# Fitting a helical minibinder to auracyanin

A patch made of loops and short stretches of helix poses an awkward chemical problem. Its nonpolar side chains can be buried to advantage, but the polar groups among them need hydrogen-bonding partners once water is displaced. Such a patch on auracyanin, a blue copper protein from Chloroflexia, was the site for a 64-residue minibinder. All structures and outcomes here were predicted computationally, and none was tested by experiment.

Target sequence: MFSKVRTLMAGVAVVGAFALSACGGGGGGGGGGGLTLDTGDAISFKETSLSAAANTPVTLTYNNKSAGLQHNFVLVKGGDDVAAEVNTAGQGEADYVPKGNENVLAAGTVLDSGKSETINIPALPAGTYTYICTFPAHYDAGMKGTLTVK

Starting binder sequence: SVRREFREAVRRMEEYGNDLRPVVQSFTAALAEGFSERTLRKMLKTIQRIERDYRRKVERRLAQ

A model of the two together, with the target as the first chain:
């Protein structure tokens, strides 16, 4: 259910890297595969539900489209209880991501408004995973979403 | 009111200058949102913790 794909076509088009890594029957597309996630205007993710294929690494293009806020992306191994612990542990770190935490599956940097980055999500078993923003107070404001892997 | 406390916290935080500006920006954005009183209190507690940690770091450095 990716009704929000409109947002990142401009950025993806710039990536026009020779991503014809798709080996199979694909005709010609050079588009980069992967997920796209935008922040909302303020303290939120625009997409709060993402999907990925099981046992398959995927790249996420993360775009901070807020009006002047800083945001990051942290994918955790588990649900809300794990996410809350990771958020709390990250508050003492300069990048708000706890170092050496086995529950952090992928993390980006703190992006300024208008910036983007690519985050590599490892191959994951089928299940549901939580992603959050750990910038101070943003998780408390409800800035989270669900990655469904199937 | 929680909204009043929140606004006053923003004003106090601005006195720390650029070091806490990104946090102040988040507070300002939250005032424009329709967050519940409960959510605003959770956010306020988190930012107050960060302020205390920052103040302790500054005081320790000045004592050296």

The binder met the target through its second and third helices and the loop between them. Each variant was made from, and compared with, the best design so far, called the baseline.

## Phe35Tyr and Lys42Leu

Phe35, in the binder's loop, rested against target Ile43 and Ala141, while Lys42, in helix 3, grazed target Asp140. With tyrosine and leucine in their places, computed binding went down sharply, and no reliable pose emerged. A hydroxyl may have been unwelcome among nonpolar groups, or the positive charge near Asp140 may have been missed. The paired mutations left this unresolved.

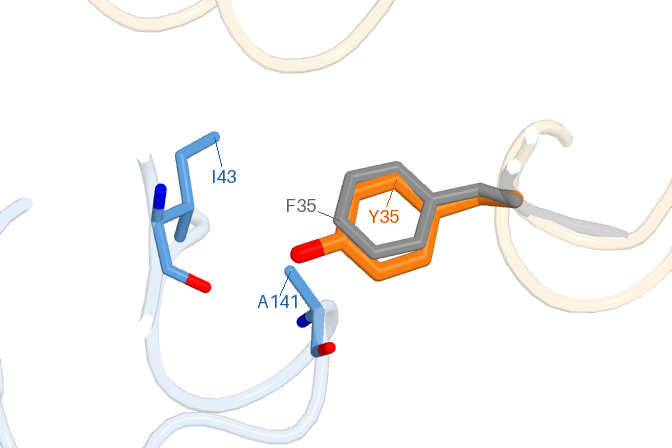
Phe35Tyr near target Ile43 and Ala141, with the old side chain gray, the new one orange and target residues blue. Dashes in these pictures mark polar contacts in a single prediction; the text follows the consensus of the predictions, so the two can differ.

## Glu33Arg

Binder Glu33, in helix 2, lay against target Ala42. Arginine sent computed binding far down and left the binder's placement uncertain. The mutation both lengthened the side chain and reversed its charge, and either could have disturbed the fit against this target loop.

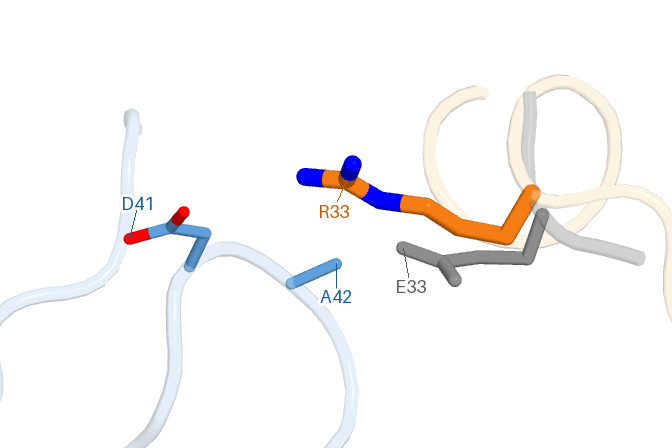
Glu33Arg beside target Asp41 and Ala42.

## Met43Glu

From helix 3, binder Met43 stretched across target Ala137, Asp140 and Ala141. Computed binding went down steeply with glutamate, and the complex could not be modelled with confidence. A carboxylate is costly to bury against alanines, and it would probably also have repelled Asp140.

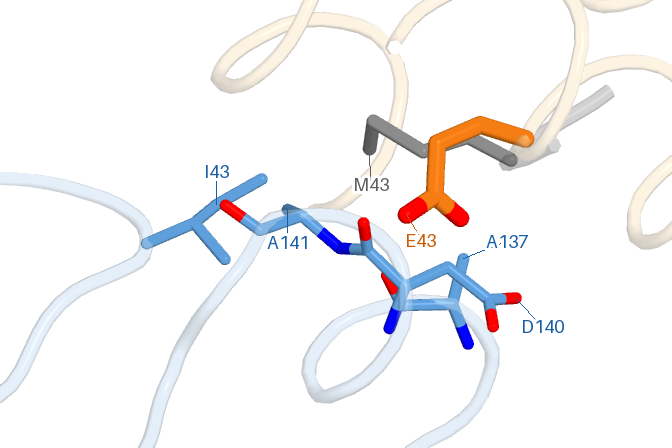
Met43Glu with target Ile43, Ala137, Asp140 and Ala141.

## Ala29Gly

The methyl group of binder Ala29, in helix 2, touched target Leu69. Removing it brought computed binding down a long way, with no dependable pose. Glycine offers no side chain for packing and tends to loosen a helix, so both effects may have contributed.

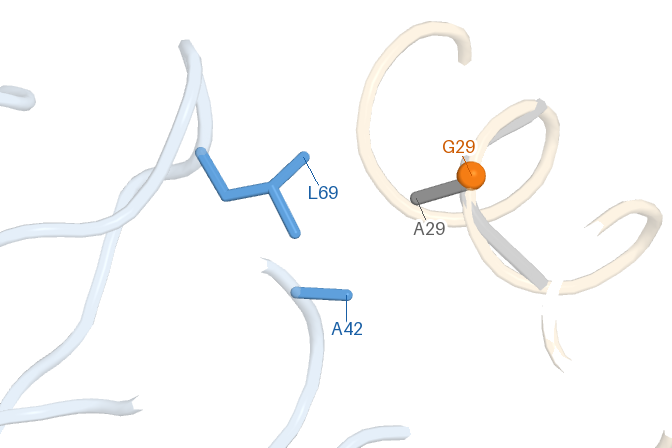
Ala29Gly near target Ala42 and Leu69.

## Ser26Gly and Met43His

Binder Ser26, in helix 2, hydrogen-bonded to target His138, and binder Met43 covered target Ala137, Asp140 and Ala141. When they became glycine and histidine, computed binding went down heavily and no convincing complex formed. One mutation removed a hydroxyl and the other replaced a flexible nonpolar chain with a polar ring. Either might have been enough.

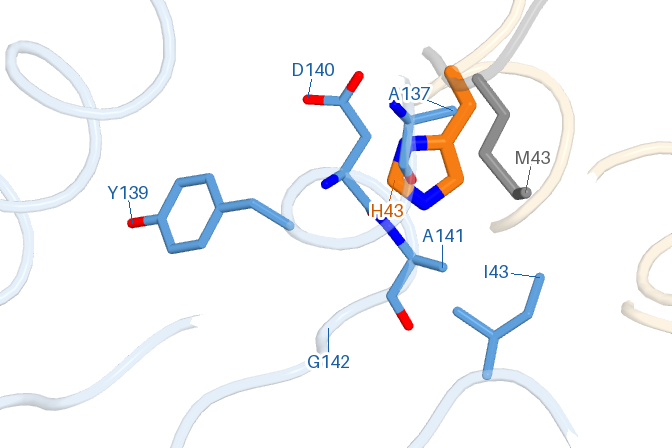
Met43His among target Ile43, Ala137, Asp140 and Ala141.

## Phe35Ser

Here the binder's Phe35, which lay on target Ile43 and Ala141, was changed alone. Serine took computed binding down. The binder adopted a different pose, in which Ser35 merely brushed target Phe2. This suggested that the large ring had helped to hold the binder at its original site.

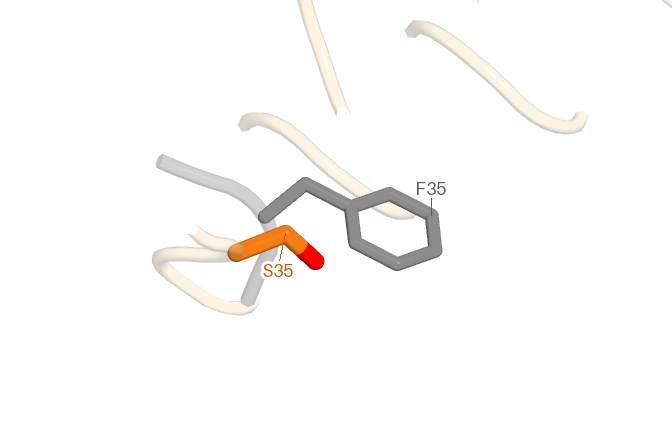
Phe35Ser, with no target residue close enough to be drawn.

## Glu51Asp

Binder Glu51, in helix 3, had no steady contact with the target. On shortening it to aspartate, computed binding went up, and this variant became the baseline. Asp51 made no steady contact either, so the contacts did not explain the gain.

Some neighboring details differed in the new baseline. Binder Glu33 hydrogen-bonded to the backbone of target Ile43, and binder Pro22 and Val23 both met target Phe135.

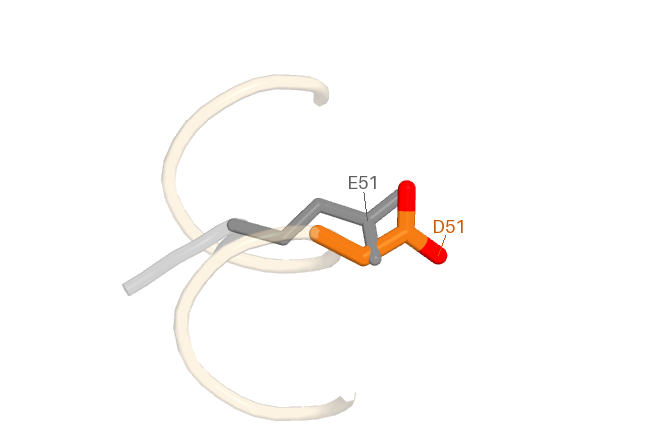
Glu51Asp, with no target residue within drawing range.

## Glu33Gln and Phe35Leu

Binder Glu33 leaned on target Ala42 and bonded to the Ile43 backbone, while binder Phe35 contacted target Ile43 and Ala141. Glutamine and leucine together drove computed binding far down, leaving no trustworthy pose. An amide is a weaker hydrogen-bond acceptor than a carboxylate, and leucine is smaller than phenylalanine, but this variant could not separate the effects.

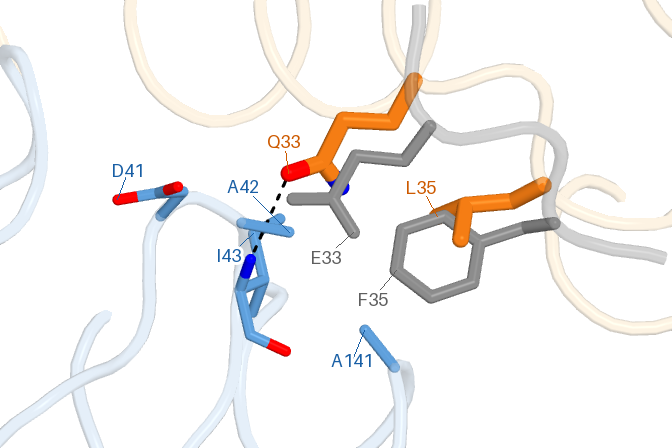
Glu33Gln and Phe35Leu with target Asp41, Ala42, Ile43 and Ala141.

## Ala30Gly

Binder Ala30, in helix 2, only skimmed target Ile43. Computed binding went down greatly with glycine. Gly30 grazed target Leu69 instead, and other contacts vanished: binder Pro22 left target Gln70, binder Val23 left target Phe135, and binder Glu33 lost its backbone hydrogen bond. Such scattered losses suggested that the alanine had helped keep the helix in position.

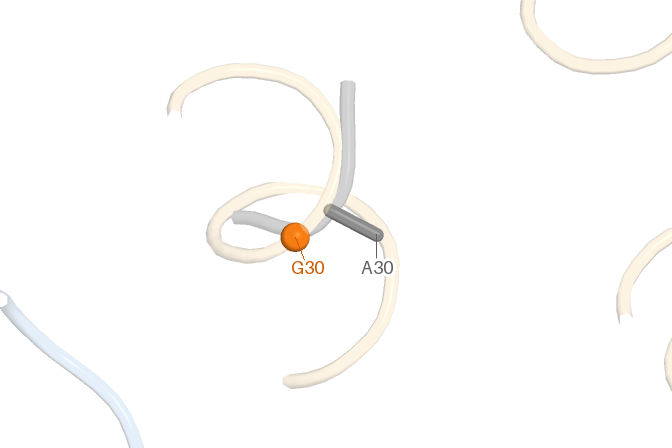
Ala30Gly, with no target residue near enough to appear.

## Ala29His

Histidine replaced binder Ala29, which sat against target Leu69. The result was a large move down in computed binding, without a credible pose. The ring was probably too bulky for the space. Taken with the glycine variant, this implied a position that needed a side chain, but only a small one.

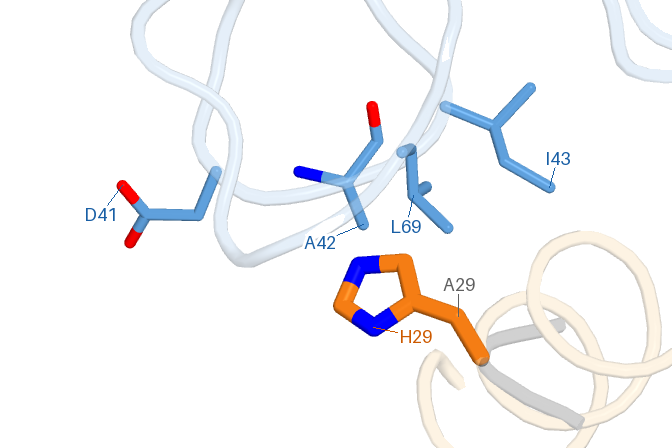
Ala29His beside target Asp41, Ala42, Ile43 and Leu69.

## Phe35Leu

This variant changed only binder Phe35, the partner of target Ile43 and Ala141, to leucine. Computed binding went down sharply, and no pose was well supported. Leucine alone could therefore account for the earlier loss alongside Glu33Gln. Nonpolar character was apparently not enough here, and the ring's reach or flat shape seemed to matter.

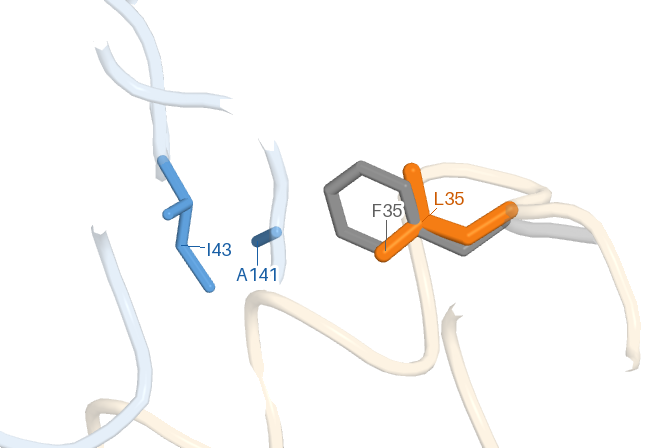
Phe35Leu next to target Ile43 and Ala141.

## Pro22Ala and Phe35Ala

Binder Pro22, in helix 2, touched target Gln70 and Phe135, and binder Phe35 touched target Ile43 and Ala141. With alanine at both positions, computed binding went far down.

The pose shifted, putting Ala22 against target Phe135 and Pro136 and leaving Ala35 scarcely in reach of target Ala42. Binder Val23 moved from target Phe135 to Ala137, which binder Phe27 no longer touched, and binder Glu33 traded its contact with target Ala42 for a bond to the Ala67 backbone. Losing the Phe35 ring was a plausible cause, although the proline's share remained unknown.

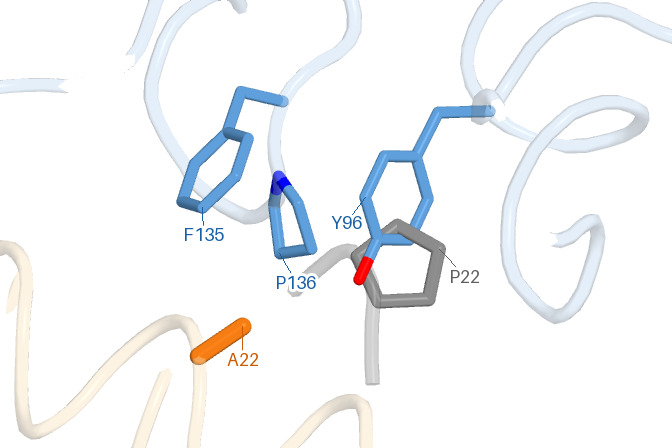
Pro22Ala near target Tyr96, Phe135 and Pro136.

## Phe27Tyr

Binder Phe27, in helix 2, rested on target Ala137. Adding a hydroxyl to its ring pushed computed binding down by a wide margin. Tyr27 kept the contact, and binder Lys42 now pressed on target Asp140, but binder Glu33 lost its bond to the target's Ile43 backbone. The hydroxyl may have nudged the helices, though these modest changes hardly explained so large a loss.

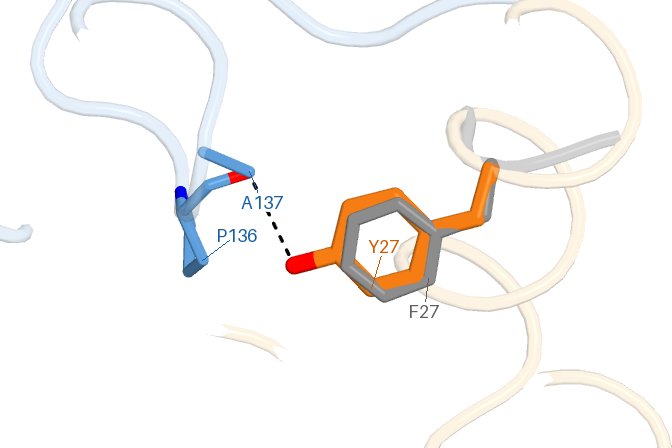
Phe27Tyr with target Pro136 and Ala137.

## Gln25Gly and Ala30Ser

In helix 2, binder Gln25 lightly touched target Gly68 and Leu69, and binder Ala30 grazed target Ile43. Computed binding went down steeply when they became glycine and serine, and the binder had no clear placement. Both new residues favor helices less than the originals, so a less stable helix was a possible reason. Neither mutation was tested alone.

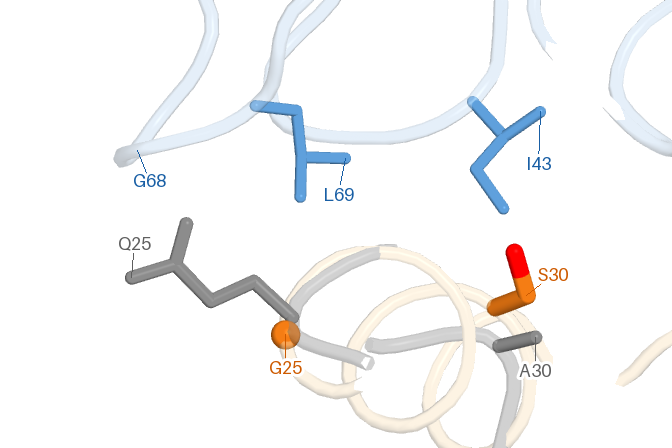
Gln25Gly and Ala30Ser near target Ile43, Gly68 and Leu69.

## Val23Met and Ala30Tyr

Binder Val23, in helix 2, contacted target Phe135, while binder Ala30 was just within reach of target Ile43. Methionine and tyrosine at these positions took computed binding far down, with no reliable complex. A tyrosine crowding the space of a methyl group was a reasonable suspect, but methionine could not be excluded.

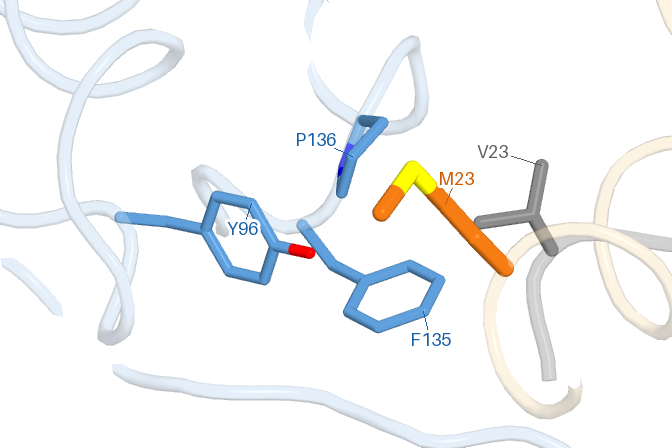
Val23Met beside target Tyr96, Phe135 and Pro136.

## Met43Tyr

Binder Met43, lying over target Ala137, Asp140 and Ala141, was next changed to tyrosine. Down went computed binding, again by a large amount and without a dependable pose. Glutamate, histidine and tyrosine all brought polar groups and different shapes to this position. Methionine probably suited it because its nonpolar chain could bend to follow the surface.

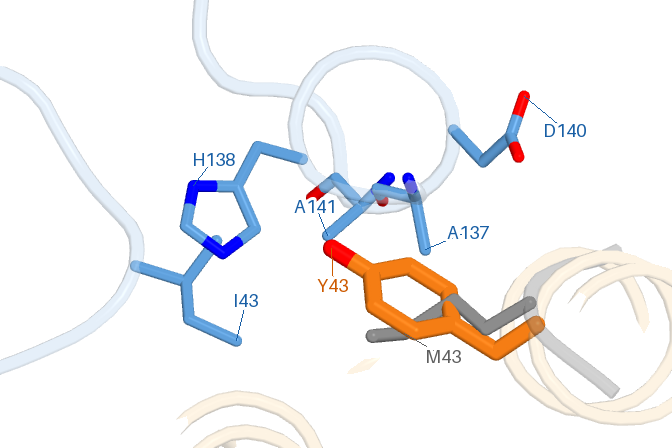
Met43Tyr among target Ile43, Ala137, His138, Asp140 and Ala141.

## Val23Lys

Binder Val23, against target Phe135, was replaced with lysine. Computed binding went up, and the baseline now carried Lys23 as well as Asp51. The lysine kept the Phe135 contact and added a hydrogen bond to target Tyr96. Its two-part chemistry probably helped, with a hydrocarbon stem to lie on one ring and an amino tip to reach the hydroxyl of another.

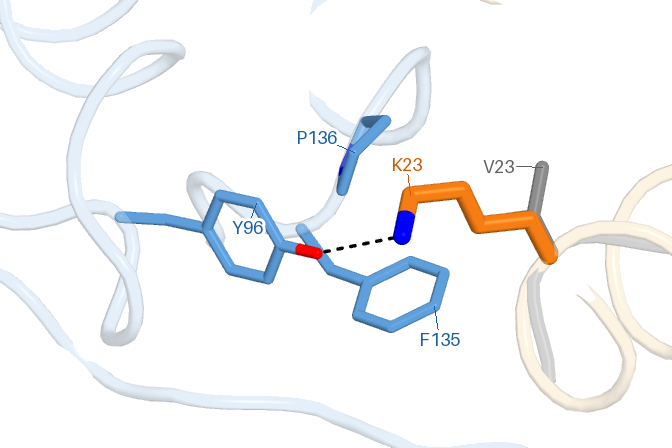
Val23Lys with target Tyr96, Phe135 and Pro136.

## Thr39Tyr and Ile50Trp

In helix 3, binder Thr39 met target Ala141, and binder Ile50 met target Pro136. Tyrosine and tryptophan brought computed binding down severely, and no pose could be assigned with confidence. Either large ring might have propped the helix away from the target.

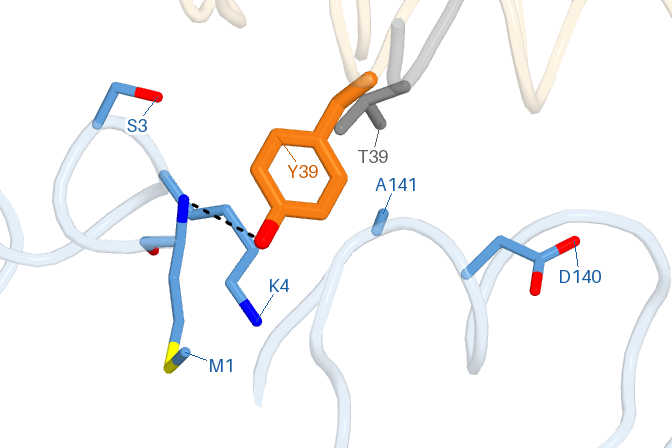
Thr39Tyr with target Met1, Ser3, Lys4, Asp140 and Ala141.

## Glu14Lys and Lys23Val

Binder Glu14, in helix 1, had no steady target contact, whereas binder Lys23 bonded to target Tyr96 and lay on Phe135. With lysine at 14 and valine restored at 23, computed binding went up, making this the baseline.

Lys14 also had no steady contact, and Val23 only brushed target Pro136. Binder Gln25 gained a contact with target Leu69 and a hydrogen bond to the Gln70 backbone, and binder Pro22 left target Gln70 and met Pro136. Binder Phe27 and Thr46 lost their contacts with target Ala137 and Pro136, respectively.

This variant differed from the earlier Glu51Asp baseline only by Glu14Lys, so that mutation accounted for the gain between those two designs. It presumably acted indirectly, perhaps through charge or helix positioning. Whether keeping Lys23 alongside it would have been better was not tested.

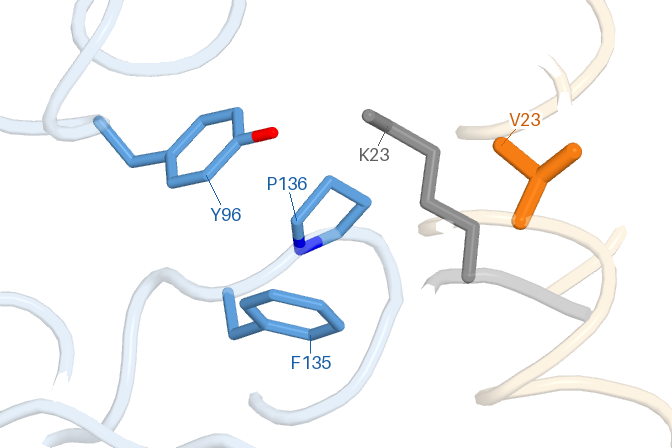
Lys23Val near target Tyr96, Phe135 and Pro136.

## The resulting design

That last variant was the best overall. It differed from the start only by Glu14Lys and Glu51Asp, yet its computed binding was far higher, and its interface was predicted with confidence.

Final binder sequence: SVRREFREAVRRMKEYGNDLRPVVQSFTAALAEGFSERTLRKMLKTIQRIDRDYRRKVERRLAQ

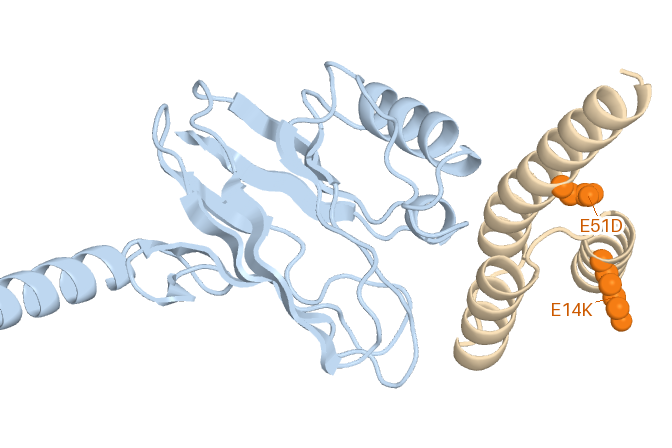
The whole final complex, with the target pale blue, the binder pale orange and side chains that differ from the start as orange spheres.

## What the predictions favor at this site

The predictions favored a close nonpolar fit over the target's Ile43, Leu69, Ala137 and Ala141. On the binder, that meant phenylalanine at 35, flexible methionine at 43 and small alanines at 29 and 30, with phenylalanine preferred to tyrosine at 27. Binder Pro22 and Ile50 flanked target Pro136, and binder Thr39 met target Ala141, although these positions were changed only in pairs with other mutations.

Polar side chains completed the final model. Binder Gln25 hydrogen-bonded to target Gln70, binder Ser26 to target His138 and the Pro136 backbone, and binder Thr46 to target Asp140. Glutamate was favored over arginine at binder position 33, beside target Ala42. Position 23 accepted valine or a lysine able to reach target Tyr96.

The predictions argued against glycine in the contacting part of helix 2, bulky rings at its alanines, smaller residues at 35, and charged or ring-bearing residues at 43. They favored leaving that packing intact and exploring positions without steady target contacts, such as 14 and 51, where both retained mutations lay.